# Changing a nanobody against an Acinetobacter DUF2237 protein

The target is a DUF2237 domain-containing protein from Acinetobacter.

Target sequence: MSFHPDPKINRLNVFGEPLASCCFDPITGYFRNGFCHTATTDLGQHTMCAQMTSEFLNFSQKVGNDLITPVPEVGFSGLQPGDFWCICVTRWVEAYQAGQAPPVKIHACHQAVLSYVPLNVLMDYAI

Starting nanobody, numbered sequentially rather than by an antibody scheme: QVQLVESGGGLVQPRGSLRLSCAASGFTSSIFLISWYRQAPGKEREMVSTIFFVFDGTNYSDSVKGRFTISRDNAKNTVYLHMNSLKPEDTAVYYCNALTRNGEPWGQGTQVTVSS

In silico complex, binder last:
């Protein structure tokens, strides 16, 4: 994975402020550094820091986005309600359409989210 | 599973107008939003405008705000970009892109050239 590097991809949140951390335990993020940072290589756009709910976890498993079952070979321990996780923006929108979108730690959501979700919608889900 | 086809590009004089079309086919009920992007030679592809299907609203880049309008016709599964007050700086290949449940397909692009 080496084409379309963007060494200038910003580290700003949806308010244009420095991106806040999402979670260090479980450690999250595309780079597994606790932040919802992104890069051109992040095809899934793991840019939304969401708080897991039972509803979202169960819905996600049902639609092929299993966040509950551990995957030890990649160090994923599975998530439980209350955990924070950098999720794919498309999975959040899918859940929203189904009435199952989880709340977000809005200061930890990357500015890139605004290409996919309006700010006023994110604010309705802010914790 | 979603295919996008752009049309309506061409050569236009400064201050002229064009309407681009982005026709969607396939599993169009999976579309969450459609965006227009553009890429001028030697430049990075940049967002121009977005229309949300799941949410209400539209977005515009600062460079086109007030001059371009995005709209859709659900019956035709088509999104339009109405471009007014065109400038030489608007010269680019224009692409439509969809965010869907199953991926983020791109169209093949349509050339817009604003001659000076």
């Amino acid at each position: 994975m080496s084409f379309h590097p963007d060494p200038k991809i910003n580290r700003l949140n949806v308010f244009g402020e420095p991106l806040a951390s999402c979670c260090f335990d479980p450690i999250t993020g595309y780079f597994r550094n606790g932040f919802c940072h992104t890069a051109t290589t992040d095809l899934g756009q793991h840019t939304m820091c969401a708080q897991m709910t039972s509803e979202f976890l169960n819905f996600s498993q049902k639609v092929g986005n299993d966040l509950i079952t551990p995957v030890p070979e990649v160090g994923f321990s599975g998530l439980q309600p209350g955990d924070f996780w950098c999720i794919c923006v498309t999975r959040w929108v899918e859940a929203y359409q189904a009435g199952q979108a989880p709340p977000v730690k809005i200061h930890a959501c990357h500015q890139a989210v605004l290409s996919y979700v309006p700010l006023n919608v994110l604010m309705d889900y802010a914790i | 599973q979603v295919q996008l086809v752009e049309s309506g590009g061409g050569l236009v004089q400064p201050r002229g107008s064009l309407r681009l079309s982005c026709a969607a086919s396939g599993f169009t009920s999976s579309i969450f939003l459609i965006s227009w992007y553009r890429q001028a030679p030697g430049k990075e592809r940049e967002m121009v405008s977005t229309i949300f299907f799941v949410f209400d609203g539209t977005n515009y880049s600062d460079s086109v705000k007030g001059r371009f309008t995005i709209s859709r016709d659900n019956a035709k599964n088509t999104v339009y970009l109405h471009m007014n007050s065109l400038k030489p700086e608007d010269t680019a290949v224009y692409y439509c892109n969809a965010l869907t449940r199953n991926g983020e397909p791109w169209g093949q692009g349509t050339q817009v050239t604003v001659s000076s």

Every structure and outcome here is a computed prediction, and none comes from an experiment.

## The CDR loops and the target's helices

Round 1 changes the nanobody with F32L and F55I, and predicted affinity falls sharply. In the starting design, F32 of CDR1 rests against the target's helical V93, E94 and Q97. F55 of CDR2 sits among the target's W92, V93, Y96, V117, P118 and V121. The variant has no reliable pose, perhaps because smaller aliphatic side chains cannot cover these surfaces as flat rings do. The starting design remains the incumbent, the best so far.

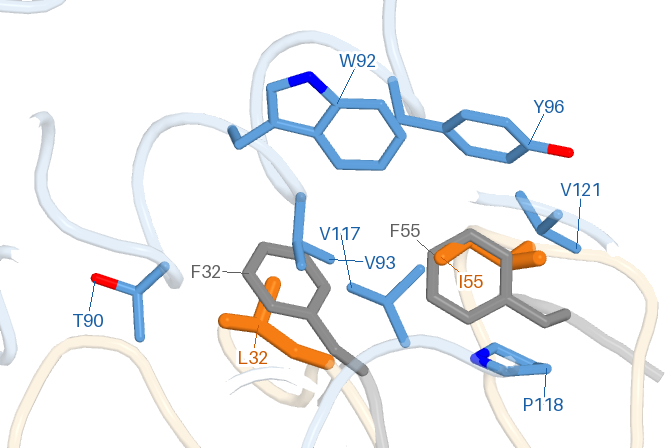
Binder changes F55I and F32L near target W92, V93, Y96 and P118, with old side chains gray, new ones orange and target residues blue. Throughout, dashed lines are the polar contacts of just the one model drawn; some don't hold up in repeat predictions, and the text doesn't count them.

Round 2 pairs F55V with D56V in CDR2 and comes out far behind in the prediction. The binder's D56 has no stable contact to lose, so suspicion falls on position 55, where valine offers much less hydrophobic surface than phenylalanine. No dependable complex emerges to confirm this, and neither change is kept.

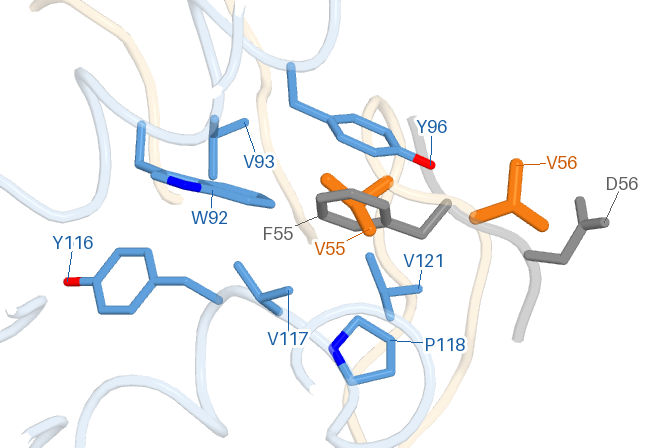
F55V and D56V in the binder, near target W92, Y96, P118 and V121.

In round 3, L33D and R101H are predicted to be strongly deleterious, and the binder's placement becomes uncertain. Its L33, in CDR1, lies against target Y116, while R101, in CDR3, hydrogen bonds to target Q97. Aspartate puts a charge where a nonpolar contact was, and histidine lacks arginine's reach. Either could be responsible, and the incumbent stands.

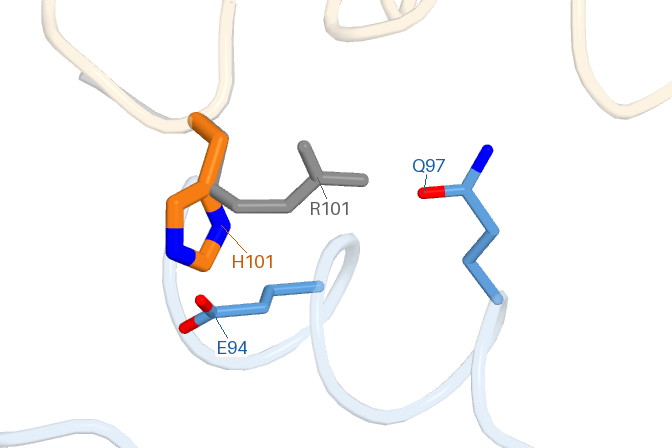
Binder change R101H beside target E94 and Q97, with the variant overlaid on the earlier design's pose.

Round 4 tries F55L with R101K, and predicted affinity drops steeply, again without a trustworthy pose. Both changes look conservative. Yet leucine lacks the ring that meets target W92 and Y96, and lysine keeps the charge but not the guanidinium group of the arginine bonded to target Q97. Matching general chemistry appears insufficient at one or both sites, and the pair is dropped.

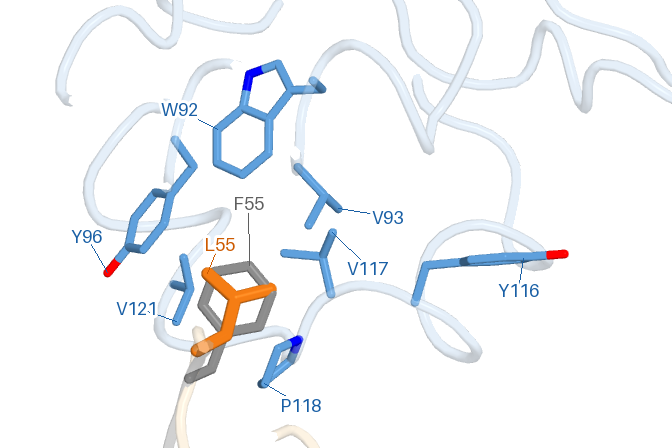
Binder change F55L among target W92, V93, Y96, V117 and V121.

## The rim near target Y116

Round 5 introduces T58S in CDR2 and E104N in CDR3, and the variant comes out ahead in the prediction. Neither threonine nor serine at binder position 58 makes a steady contact. The binder's E104 only grazes target Y116, and asparagine gives up even that. Removing a charge from the rim might help, but the contacts do not explain the gain. Both changes enter the incumbent.

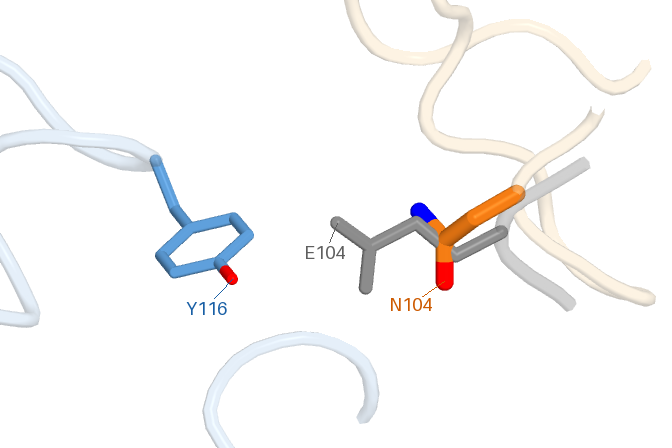
Binder change E104N near target Y116.

## The aromatic side chains of CDR1 and CDR2

Round 6, with F32Y and F52W, lands far behind the incumbent in the prediction. The binder's F52 normally nestles against target Y116 and P118, and F32 against the helix carrying V93. Both replacements remain aromatic, but they add bulk and a polar group. The model cannot settle on a pose, which may mean that at least one site has little room to spare. Both are discarded.

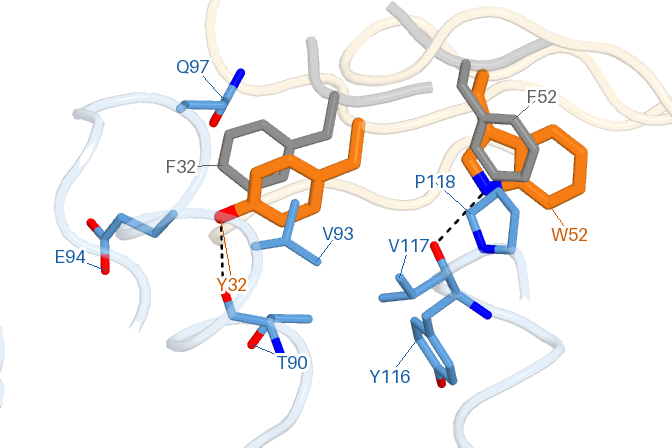
F32Y and F52W in the binder, with target V93, E94, Q97, Y116 and P118.

Round 7 combines F32L and F55Y, for a large loss of predicted affinity. Leucine removes the ring facing target V93, E94 and Q97, while tyrosine brings a hydroxyl into the largely nonpolar patch around target W92 and V121. With no credible pose, their effects cannot be separated. The incumbent keeps both phenylalanines.

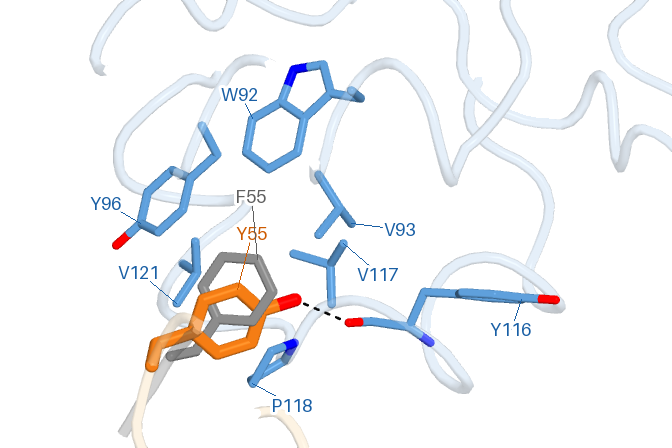
Binder change F55Y beside target W92, Y96, Y116 and V121.

## Around target T90, L114 and P118

In round 8, D56P and L99F together are predicted to be beneficial. In CDR3, the binder's L99 touches target T90 and Y116, and the larger phenylalanine keeps both while reaching V89. In CDR2, D56 by now brushes target P118, and proline does the same. The gain could come from wider hydrophobic coverage, a stiffer CDR2 or the loss of another acidic group. Both changes carry forward.

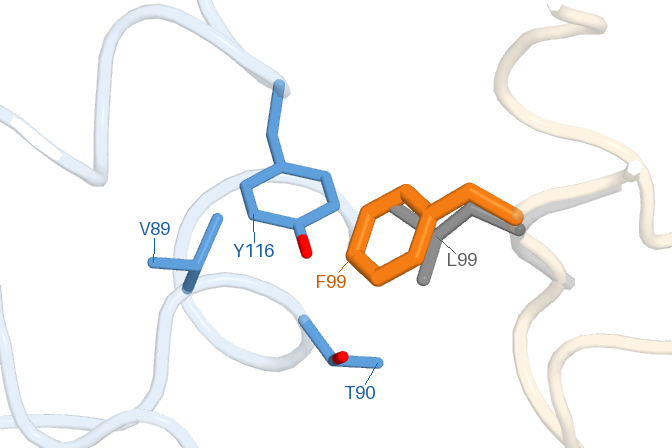
Binder change L99F with target V89, T90 and Y116.

Round 9 makes N59K and F99I, and predicted affinity rises. The binder's N59, in CDR2, has only a glancing contact with target L114, whereas the longer lysine hydrogen bonds to that residue's backbone. Isoleucine at 99 lets go of target V89 and T90 but stays against Y116. The new bond plausibly contributes, although the round does not isolate it, and wide coverage from position 99 seems dispensable. This variant becomes the incumbent.

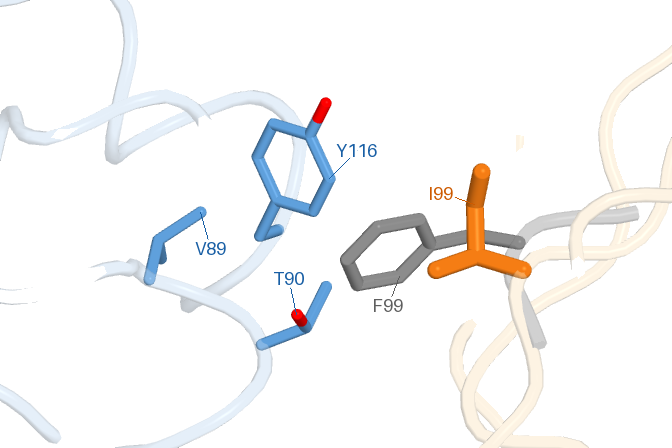
Binder change F99I with target V89, T90 and Y116.

Round 10 changes CDR3 with I99L and R101P and comes out behind in the prediction. Leucine regains target T90 alongside Y116. The binder's R101, which in the incumbent lies against target E94, becomes a proline that scarcely reaches it. The binder's F32 and V54 also lose their contacts with target Q97. Proline may reshape the loop and shift the binder, besides removing a positive charge next to a glutamate. The incumbent retains I99 and R101.

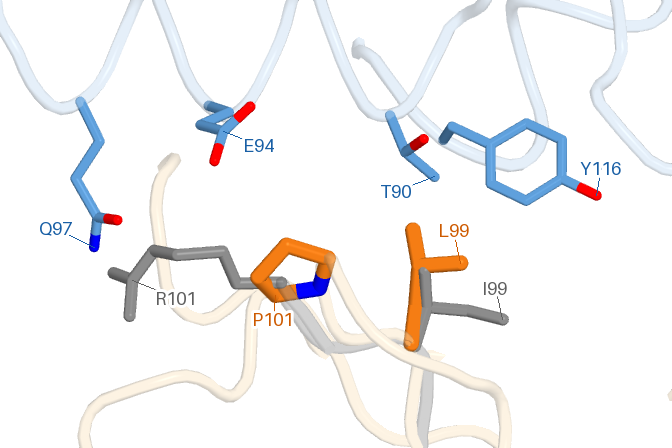
I99L and R101P in the binder, near target T90, E94, Q97 and Y116.

## Along the target helix from W92 to Q97

Round 11 brings F32Y and F55Y together, and the pair is predicted to be highly deleterious. The binder's Y32 holds target V93 and E94 but loses Q97. Its Y55 keeps target Y96, V117, P118 and V121 and gains a hydrogen bond to the backbone of Y116, but loses W92 and V93. The hydroxyls seem to pull the rings from their positions along the helix, and the added bond does not rescue the design. Neither change is adopted.

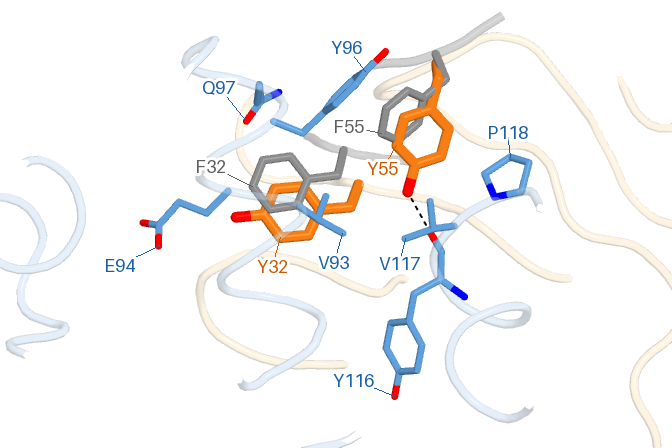
F55Y and F32Y in the binder, with target V93, E94, Y96, Q97 and Y116.

With K59F and R101H in round 12, predicted affinity falls a long way. Phenylalanine at binder position 59 cannot make lysine's hydrogen bond to the backbone of target L114, and it finds no lasting contact in exchange. Histidine at 101 still touches target E94 but is mostly uncharged at neutral pH. The lost bond, the reduced positive charge or both may account for the result, and the incumbent is unchanged.

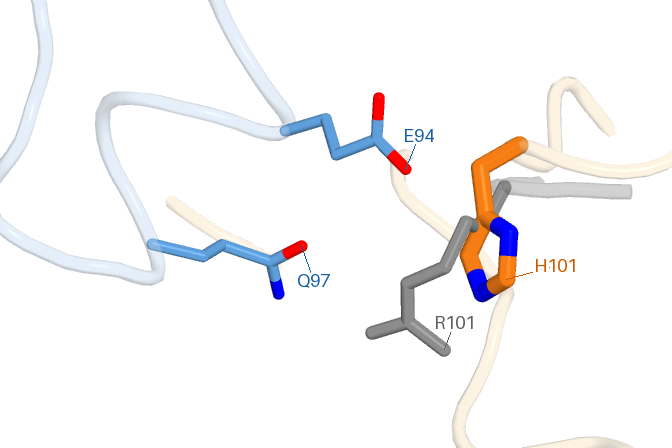
Binder change R101H beside target E94 and Q97.

Round 13 tests F55H with R101H and trails far behind in the prediction, with no well-defined complex. Histidine keeps a flat ring at binder position 55, but it is smaller and more polar, probably a poor match for target V93, V117 and V121. Arginine's charge beside target E94 is lost at the same time, so the cause is ambiguous. The pair is set aside.

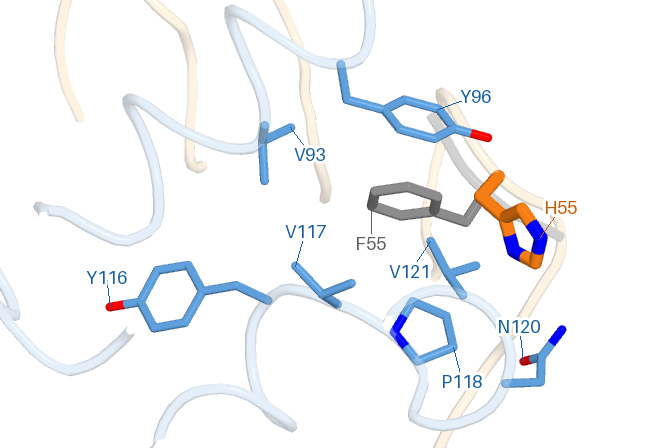
Binder change F55H near target V93, Y96, V117 and V121, with the variant overlaid on the earlier design's pose.

Round 14 places S29G and F32G in CDR1, a combination predicted to be severely deleterious. The binder's S29 has no consistent target contact, but glycine at 32 removes the whole side chain that covers target V93, E94 and Q97. The glycines may also loosen the loop. The variant cannot be placed with confidence and is not kept.

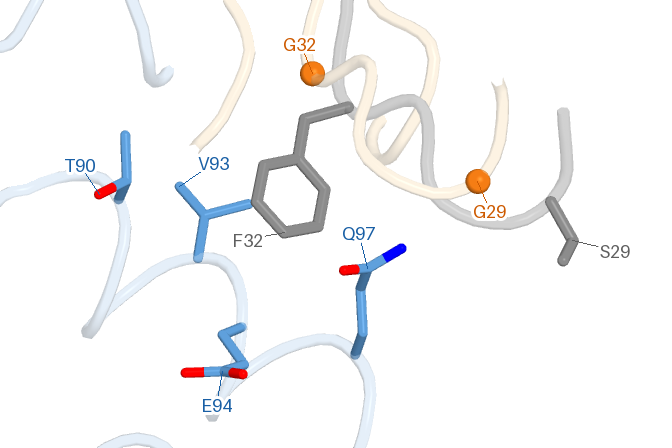
F32G and S29G in the binder, near target T90, V93, E94 and Q97.

In round 15, S29D and F55I bring a steep fall in predicted affinity and leave the pose unresolved. Because the binder's S29 makes no steady contact, the likelier cause is the loss of the ring among target W92, Y96 and their neighbors. That reading fits round 1, although an effect of the new charge cannot be excluded. The incumbent holds.

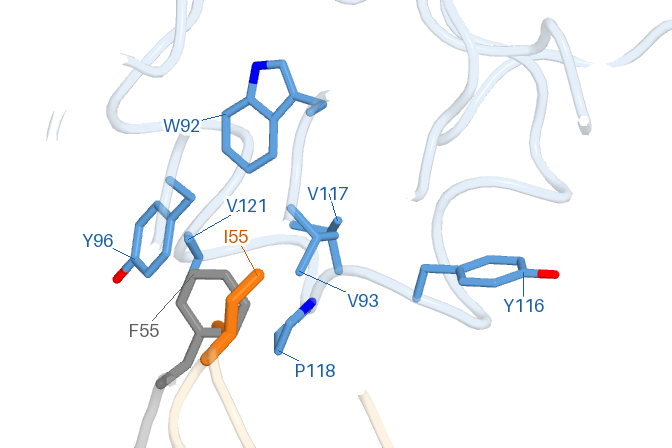
Binder change F55I among target W92, V93, Y96, P118 and V121.

## The resulting nanobody

The best design is the incumbent from round 9, which differs from the start by D56P, T58S, N59K, L99I and E104N. It comes out far ahead of the starting nanobody in the prediction, and its interface is modelled with confidence.

Its sequence: QVQLVESGGGLVQPRGSLRLSCAASGFTSSIFLISWYRQAPGKEREMVSTIFFVFPGSKYSDSVKGRFTISRDNAKNTVYLHMNSLKPEDTAVYYCNAITRNGNPWGQGTQVTVSS

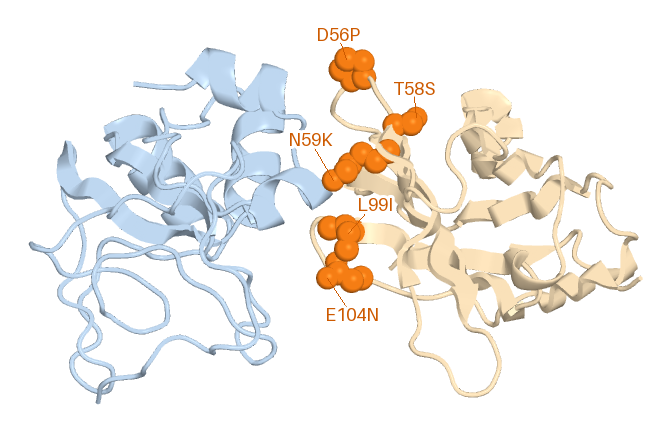
The whole final complex, with the target pale blue, the binder pale orange and side chains that differ from the start as orange spheres.

## What this target wants from a binder

The predictions favor phenylalanine at binder position 55, in the hydrophobic patch formed by target W92, V93, Y96, V117, P118 and V121, and at position 32, against target V93, E94 and Q97. Every variant that replaces either falls far behind. Around them, the binder's V54 covers target V93, Y96 and Q97, while L33, F52 and I99 present nonpolar surfaces to target Y116, with F52 also meeting P118. Position 99 accepts several hydrophobic shapes, and touching more of the target there is not necessarily better.

At the rim, the predictions favor long, positively charged side chains: K59 reaching the backbone of target L114, and R101 beside target E94. The binder's P56, S58 and N104 arrive with predicted gains but contribute little direct contact. All changes come in pairs, so these individual preferences are inferences.

The changes to avoid, as modelled, are those that shrink the rings at 32 and 55 or make them more polar, and those that give up K59 or R101. A charge at 33 and extra bulk at 52 are also suspect, though on thinner evidence.